# Shaping a minibinder around the tail of a Flavobacteriales protein

An isoleucine sits one place from the end of the target chain, beside a terminal phenylalanine, offering a greasy patch in an otherwise largely acidic site. The target is an IPExxxVDY family protein from a Flavobacteriales bacterium, possibly just one domain of it, and the binder is a helical miniprotein of 71 residues.

Target sequence: MKKQQLQFEIELDFALVGISCHLKDYRFVWLLNKALQSNFIKTKQFCLQESECCFSQFEYPMELSIAYIFANRSATGYLVNRKPQVDYWLKLEEPENERLYKWVEEIRTIPQVLVAYEEGVEKIKEQFIF

Starting binder: QNPYPPGTPEAKRLERQLERKMKTFAQIEEKYKGNPAKQKYVDEFYEFEEKTSNSAKIIEKYAEIIQRIFQ

Modelled complex:
Amino acid sequence: MKKQQLQFEIELDFALVGISCHLKDYRFVWLLNKALQSNFIKTKQFCLQESECCFSQFEYPMELSIAYIFANRSATGYLVNRKPQVDYWLKLEEPENERLYKWVEEIRTIPQVLVAYEEGVEKIKEQFIF
Amino acid sequence: QNPYPPGTPEAKRLERQLERKMKTFAQIEEKYKGNPAKQKYVDEFYEFEEKTSNSAKIIEKYAEIIQRIFQ
């Protein structure tokens, strides 16, 4: 049994993909929907508590799971400060490895996407536990 | 109250989402056992969840509490 005070890590049921794409959110998501044959739709903004930082949020509910797109930039700051080069985060709940790999591969085919990668750093993923 | 009719795919998806978040929260509770400042937020969440029947509102409260714990 691991000591919680030393190395306790929460088992997360989502995958996180960082995406660099300079397009505005609606244009990026339109291209994403074409590439993945998905239907991400803008919902309420995600707002950090006790600040005025609110970030665009898109949702794609699927039969068994949900995917989200979050903008990393707002008018007043970043959702993940240590990753300023990331423009959008894809959060895929209940990820299957085949779907995750396929989606990352397909996202990389979008000409306006500069980088797409699976984010594995625990500290960064913890910011998306919500 | 679930905003979708019982038995619909939308209602089932919302309840699955809640179930997953409750499992994650149990891990958060265990991780911060013995941390009084964060335990306060854990207690606040369970008190709210016990008194609230609306799954969507519980999910909303979860997100609020998570920000308090990790921010």
């Amino acid at each position: 049994m691991k000591k919680q005070q030393l190395q306790f890590e929460i088992e997360l049921d989502f995958a996180l993909v960082g995406i660099s794409c300079h397009l505005k959110d609606y244009r990026f998501v339109w291209l994403l929907n074409k590439a993945l044959q998905s239907n991400f739709i803008k919902t309420k903004q995600f707002c950090l508590q006790e600040s005025e930082c609110c970030f665009s949020q898109f949702e794609y509910p699927m039969e068994l799971s949900i995917a989200y797109i979050f903008a990393n930039r707002s008018a007043t700051g970043y959702l993940v400060n240590r990753k300023p080069q990331v423009d959008y985060w894809l959060k895929l709940e209940e990820p299957e490895n085949e779907r995750l790999y396929k989606w990352v591969e397909e996202i990389r085919t979008i000409p306006q996407v500069l980088v797409a990668y699976e984010e594995g750093v625990e500290k960064i993923k913890e910011q998306f536990i919500f | 109250q679930n905003p979708y009719p019982p038995g619909t795919p939308e209602a089932k998806r919302l309840e699955r989402q809640l179930e997953r978040k409750m499992k994650t929260f149990a891990q958060i509770e265990e991780k911060y056992k013995g941390n009084p400042a964060k335990q306060k937020y854990v207690d606040e969440f369970y008190e709210f969840e016990e008194k609230t029947s609306n799954s969507a509102k519980i999910i909303e409260k979860y997100a609020e509490i998570i920000q308090r714990i990790f921010q």

Nothing here is measured: the structures are predictions, and every statement about binding is inferred from them.

At the start, the binder's helix 1 runs past the target's acidic D13, E93 and E94 and on to its F8 and I10. Helix 3 covers the target's tail, I129 and F130, and reaches the loop around its Q49. Each mutant is built from and compared with the reference, the best design so far. Substitutions always refer to the binder.

## 1. What does T24I do in helix 1?

T24I is predicted to strengthen binding. The threonine only grazes the target's I10 and I129, whereas isoleucine rests against I129. Replacing a hydroxyl with more hydrocarbon probably suits this nonpolar neighbor, even though the binder's R20 loses its salt bridge to the target's E94. The mutant becomes the reference.

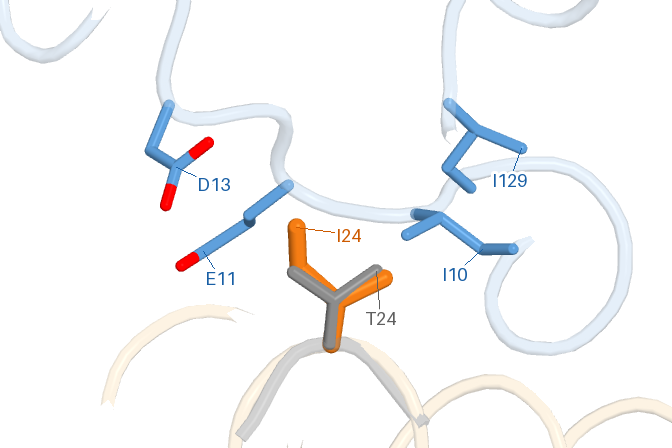
T24I near the target's I10, E11, D13 and I129, with the old side chain in gray, the new one in orange and target residues in blue. Each close-up shows one of several predicted models, with close polar atoms joined by dashes; the text counts only contacts that most of the models share.

## 2. How do I24V, E60S and Q67Y fare together?

This mutant is predicted to bind much more weakly. The shorter valine only skims the target's I129, and S60 gives up a marginal contact with its K44. In helix 3, tyrosine leans on the target's L48 but loses the glutamine's hydrogen bonds to the backbone of C47 and Q49. Any of these could contribute, and none is kept.

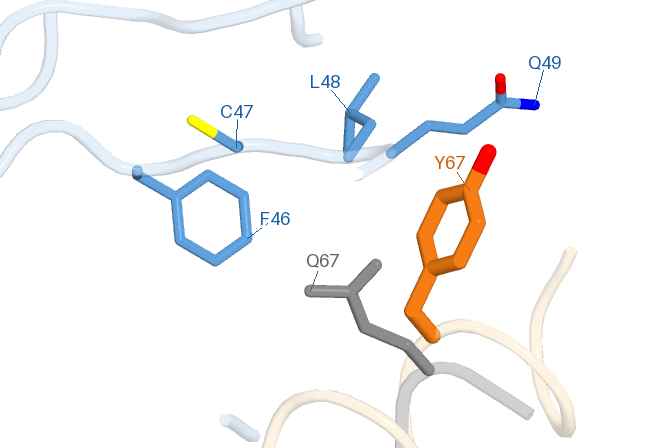
Q67Y beside the target's F46, C47, L48 and Q49.

## 3. Does N54D matter in a binder loop?

Predicted binding is essentially unchanged with N54D. Neither asparagine nor aspartate makes lasting contact with the target, so the new charge has no obvious partner. The reference keeps N54.

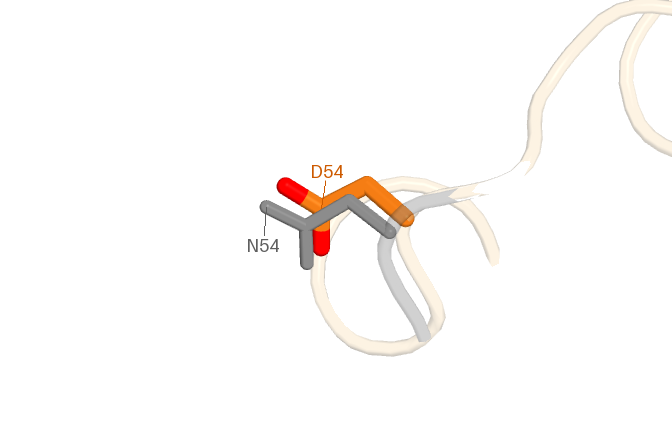
N54D, with no target residue near enough to draw.

## 4. What happens with I66V in helix 3?

With I66V, the binder is predicted to bind more tightly. Both side chains lie against the target's I129 and F130, but the binder's I28 now meets I129 too. The smaller valine may let the helices settle around the tail, although the binder's E64 and Q67 lose hydrogen bonds to the target's Q49 and C47, respectively. V66 joins I24 in the reference.

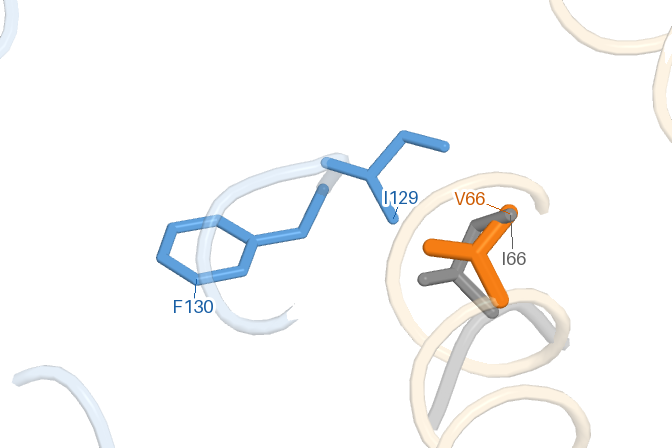
I66V next to the target's I129 and F130.

## 5. What comes of shortening an acid with E64D?

E64D is predicted to weaken binding. The glutamate in helix 3 hardly reaches the target's Q49, while aspartate forms a hydrogen bond with it. The contacts do not explain the result, a reminder that a new hydrogen bond need not be a net gain. E64 stays.

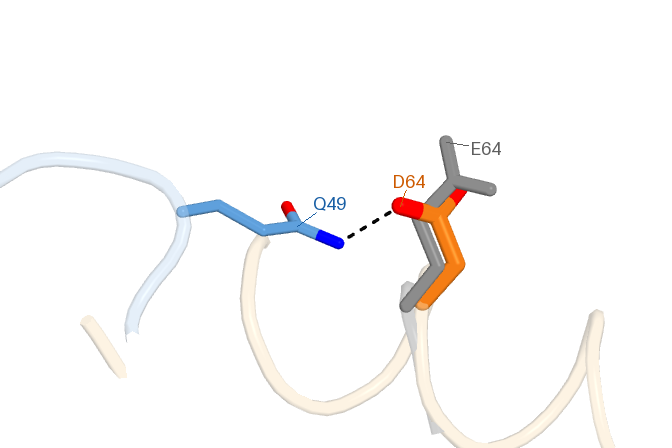
E64D beside the target's Q49.

## 6. How does the binder respond to G34D?

G34D leaves predicted binding about where it was. This loop position has no consistent target contact as either glycine or aspartate, which probably accounts for the indifference. The reference is unchanged.

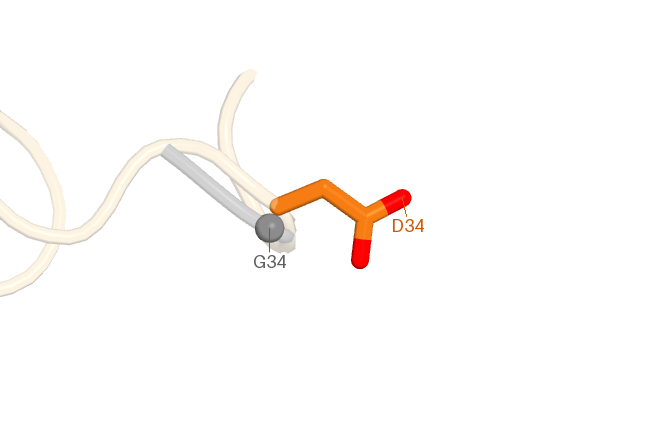
G34D, with no target residue within drawing range.

## 7. What does F70L change at the end of helix 3?

The F70L mutant is predicted to bind more weakly. Phenylalanine spans the target's I10, E126 and I129, whereas leucine retains only I129. The binder's I28 also lets go of the target's I129, and V66 of its F130. The broad ring seems to help knit this cluster together, and it is retained.

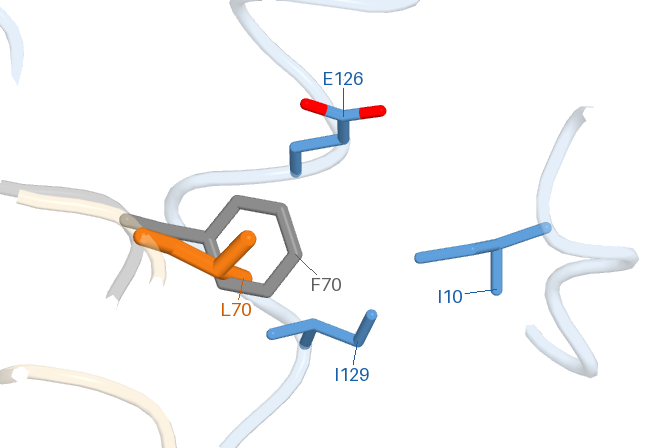
F70L among the target's I10, E126 and I129.

## 8. What if I24T restores the original threonine?

I24T is predicted to weaken binding. Threonine still touches the target's I129 here, so the contacts alone say little. The result mirrors the first mutant, though, suggesting that the quality of the nonpolar contact matters as well as its presence. I24 stays.

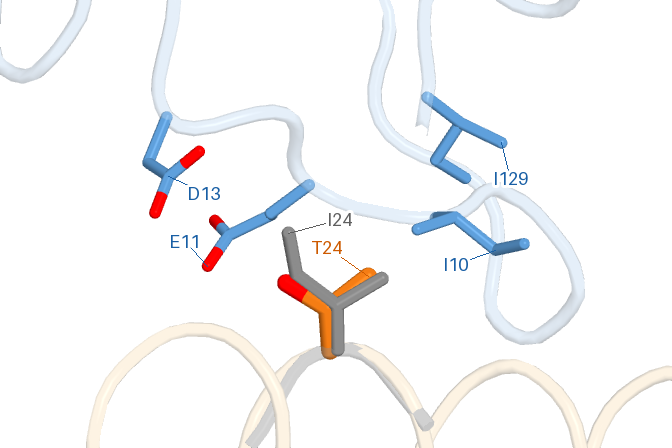
I24T near the target's I10, E11, D13 and I129.

## 9. What is the joint effect of Q17L, I28V and V66I?

Together they are predicted to weaken binding sharply. Leucine cannot make the hydrogen bond from Q17 to the target's E93, V28 only brushes the target's I129, and the binder's I66 holds I129 but not F130. V66I undoes an earlier gain, but its share of this loss is unknown. All three are dropped.

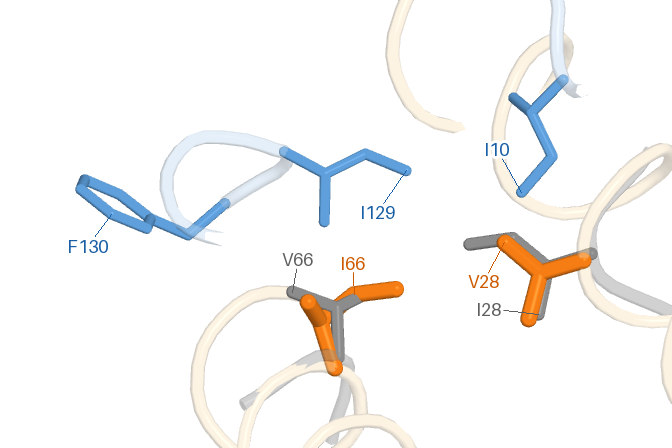
V66I and I28V around the target's I10, I129 and F130.

## 10. Where do N2S, P9I and Q39R lead?

They give a mutant that is predicted to bind more tightly. Position 2, in a loop, and position 39, in helix 2, stay clear of the target. In helix 1, isoleucine reaches the target's E63 where proline had no stable contact, and the binder's R13 gains a hydrogen bond to the E63 backbone and a contact with the target's I66. P9I is the plausible cause, but it is not tested alone. All three enter the reference.

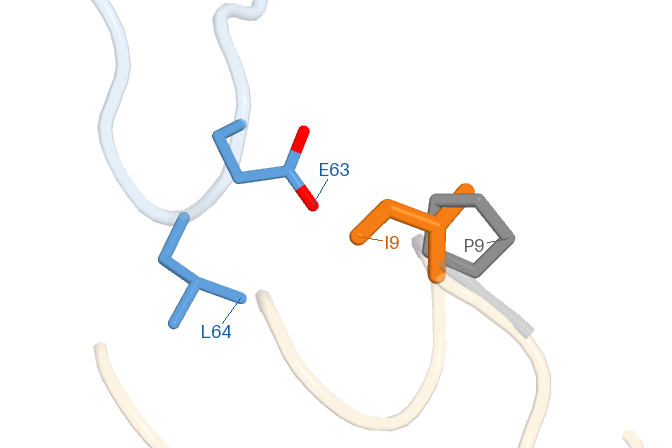
P9I beside the target's E63 and L64.

## 11. What happens when R20K, E30W and Q67E are combined?

The combination is predicted to bind far more weakly, and the model cannot place it on the target with confidence. In the reference, R20 forms salt bridges with the target's D13 and E93, E30 lies against its F8, and Q67 hydrogen-bonds to its Q49 backbone. Lysine has fewer hydrogen-bond donors than arginine, tryptophan adds bulk, and glutamate cannot donate as glutamine does. These are only possible reasons, and the reference stands.

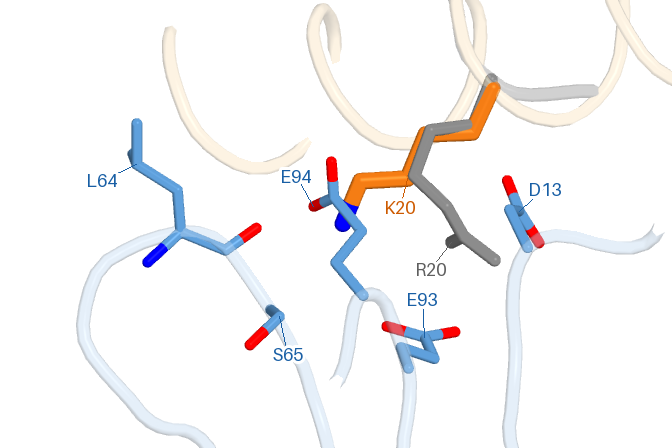
R20K, laid onto the reference pose, near the target's D13, E93 and E94.

## 12. How do the amides of K21N, E64Q and R68Q behave?

This trio is predicted to weaken binding greatly, leaving the binding position uncertain. The old contacts are modest: K21 grazes the target's F130, E64 rests on its Q49, and R68 just reaches Q49. They hardly explain so large a loss, though removing these charges might disturb the binder's own helices. None is carried forward.

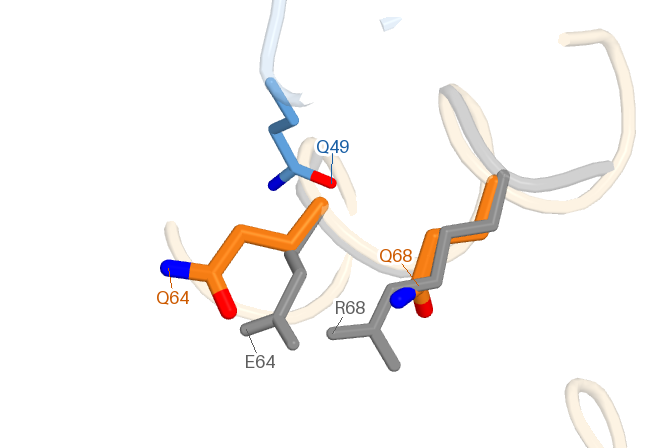
E64Q and R68Q, laid onto the reference pose, beside the target's Q49.

## 13. What does R20S do opposite the acidic patch?

R20S is predicted to bind much more weakly, and in a different orientation. Arginine pairs with the target's D13 and E93 and lies along E94. Serine finds hydrogen bonds to the target's Y68 and E93 in the new arrangement, but has neither the charge nor the reach for salt bridges. The arginine appears to anchor helix 1, and it stays.

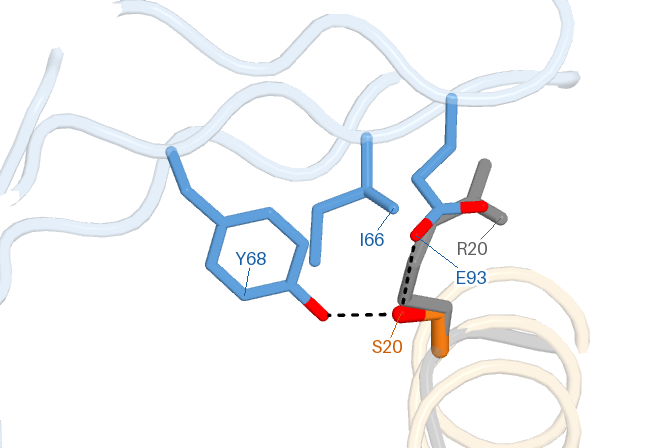
R20S, with the old binder laid onto the new pose, near the target's I66, Y68 and E93.

## 14. What do R16H, I24H and F70I add up to?

Their predicted binding is about the same as the reference's. H16 trades a salt bridge with the target's E94 for a hydrogen bond, and also touches its L64. H24 keeps contact with the target's I129 while hydrogen-bonding to its D13. I70 only skims the tail that phenylalanine covered. Gains may be offsetting losses, so no single substitution can be called neutral. The reference is kept.

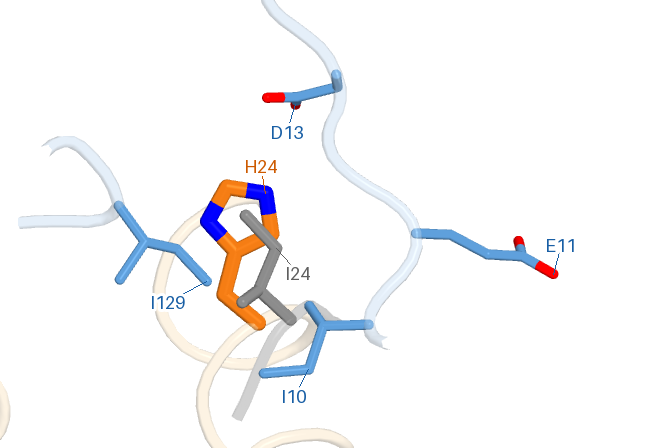
I24H near the target's I10, E11, D13 and I129.

## 15. How does Y62I play out beside the target's tail?

Y62I is predicted to weaken binding substantially. The tyrosine in helix 3 hydrogen-bonds to the backbone of the target's I129 and lies against F130. Isoleucine keeps neither contact, and the binder's V66 loses F130 as well. The ring's reach and its hydroxyl probably both count, and Y62 remains.

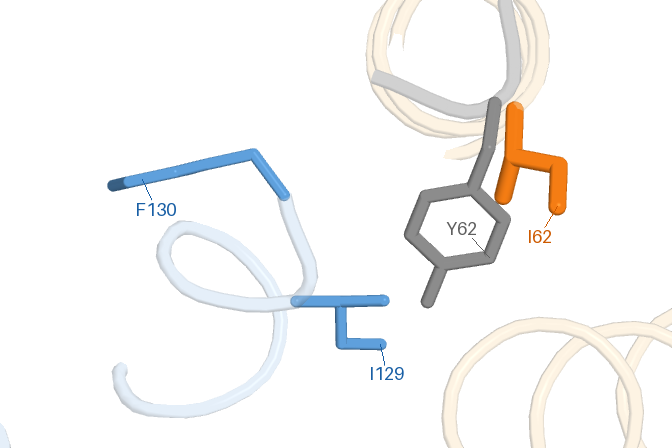
Y62I beside the target's I129 and F130.

## 16. What follows from the larger side chains of I9R, I24Y and Y62W?

The mutant is predicted to bind far more weakly, with no reliable placement on the target. It replaces the isoleucines that meet the target's E63 and I129, along with the tyrosine that holds the I129 backbone. Crowding around the tail is conceivable, but the substitutions cannot be separated. The reference stays as it is.

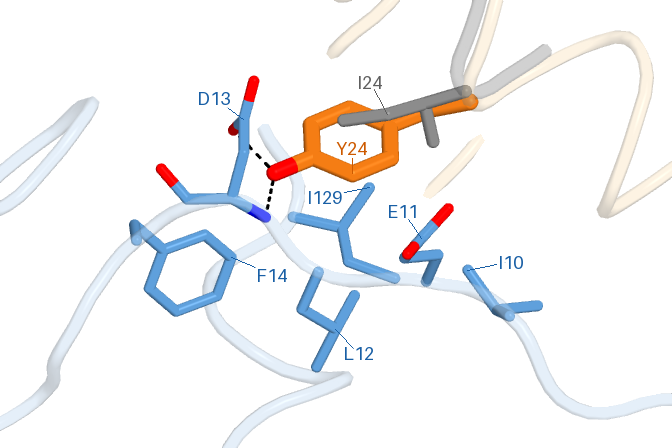
I24Y among the target's I10, E11, L12, D13, F14 and I129.

## 17. Does removing a hydroxyl with Y4F have an effect?

Y4F makes no appreciable difference to predicted binding. Neither ring engages the target from this loop near the binder's N-terminus, so the hydroxyl has no interface role to lose. Y4 is retained.

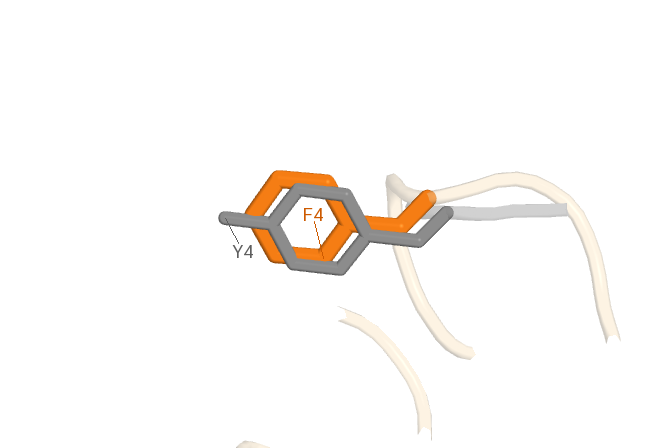
Y4F, with no target residue close enough to show.

## 18. What does leucine do in Y62L?

Y62L is predicted to bind much more weakly, and its position on the target is doubtful. Like isoleucine, leucine offers neither a hydroxyl for the target's I129 backbone nor a ring for F130. Hydrophobicity alone seems insufficient here, and the tyrosine stays.

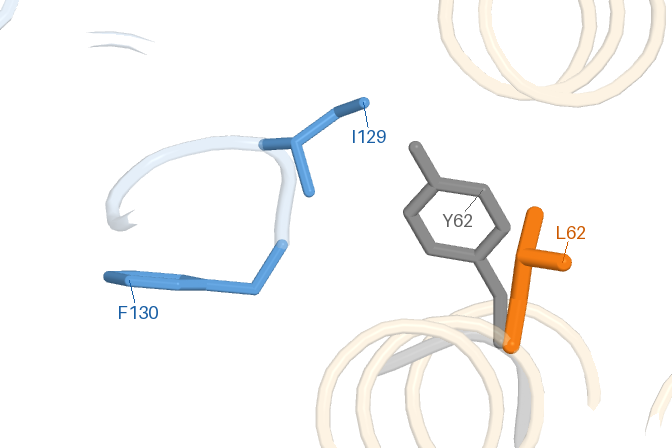
Y62L, laid onto the reference pose, next to the target's I129 and F130.

## 19. What if I9P, I24T and V66I bring back starting residues?

These reversions are predicted to weaken binding greatly. Proline loses the target's E63, as does the binder's R13, and T24 only brushes I129. The binder's I66 still meets the target's I129 and F130. Since S2 and R39 remain, they evidently cannot sustain the predicted gains by themselves. The reference is unchanged.

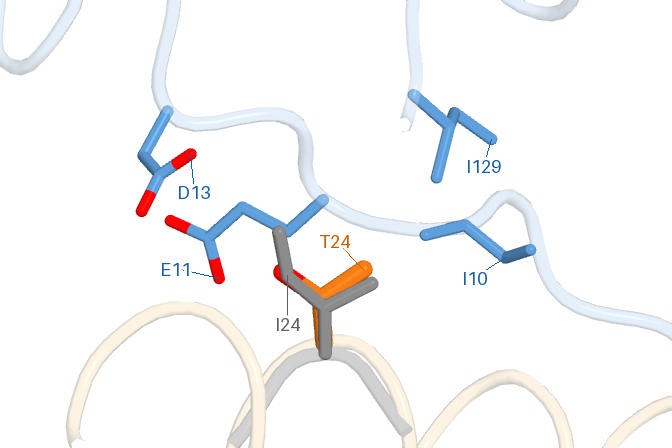
I24T near the target's I10, E11, D13 and I129.

## The resulting design

The best design is mutant 10, carrying N2S, P9I, T24I, Q39R and I66V. It is predicted to bind far more tightly than the starting binder, with a confidently modelled interface.

Its sequence: QSPYPPGTIEAKRLERQLERKMKIFAQIEEKYKGNPAKRKYVDEFYEFEEKTSNSAKIIEKYAEIVQRIFQ

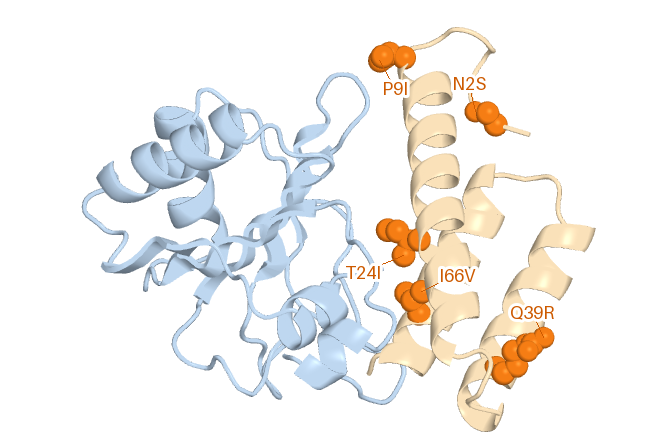
The final complex, with the target in pale blue, the binder in pale orange and the side chains that differ from the start as orange spheres.

## What this target wants from a binder

The predictions favor a close-fitting cluster around the target's I129 and F130. On the binder, that means tyrosine at 62 for both its ring and its backbone hydrogen bond, valine over isoleucine at 66, and phenylalanine over leucine at 70. Isoleucine beats threonine at 24, with I28 alongside, although histidine at 24 and isoleucine at 70 are tolerated in one combination.

Along helix 1, they favor a long, positive side chain at 20, where arginine pairs with the target's D13 and E93. The binder's R16 and Q17 add polar contacts to the same acidic patch, while I9 and R13 hold the target's loop around E63. The binder's Q27 and K31 meet the target near F8 and I10, and E64 and Q67 meet its Q49, though of these only position 64 is varied alone.

The predictions argue most strongly against aliphatic replacements for the binder's Y62 and a small neutral residue in place of R20, and also against shortening E64 to aspartate. Substitutions at binder loop positions 4, 34 and 54, away from the target, are predicted to offer little.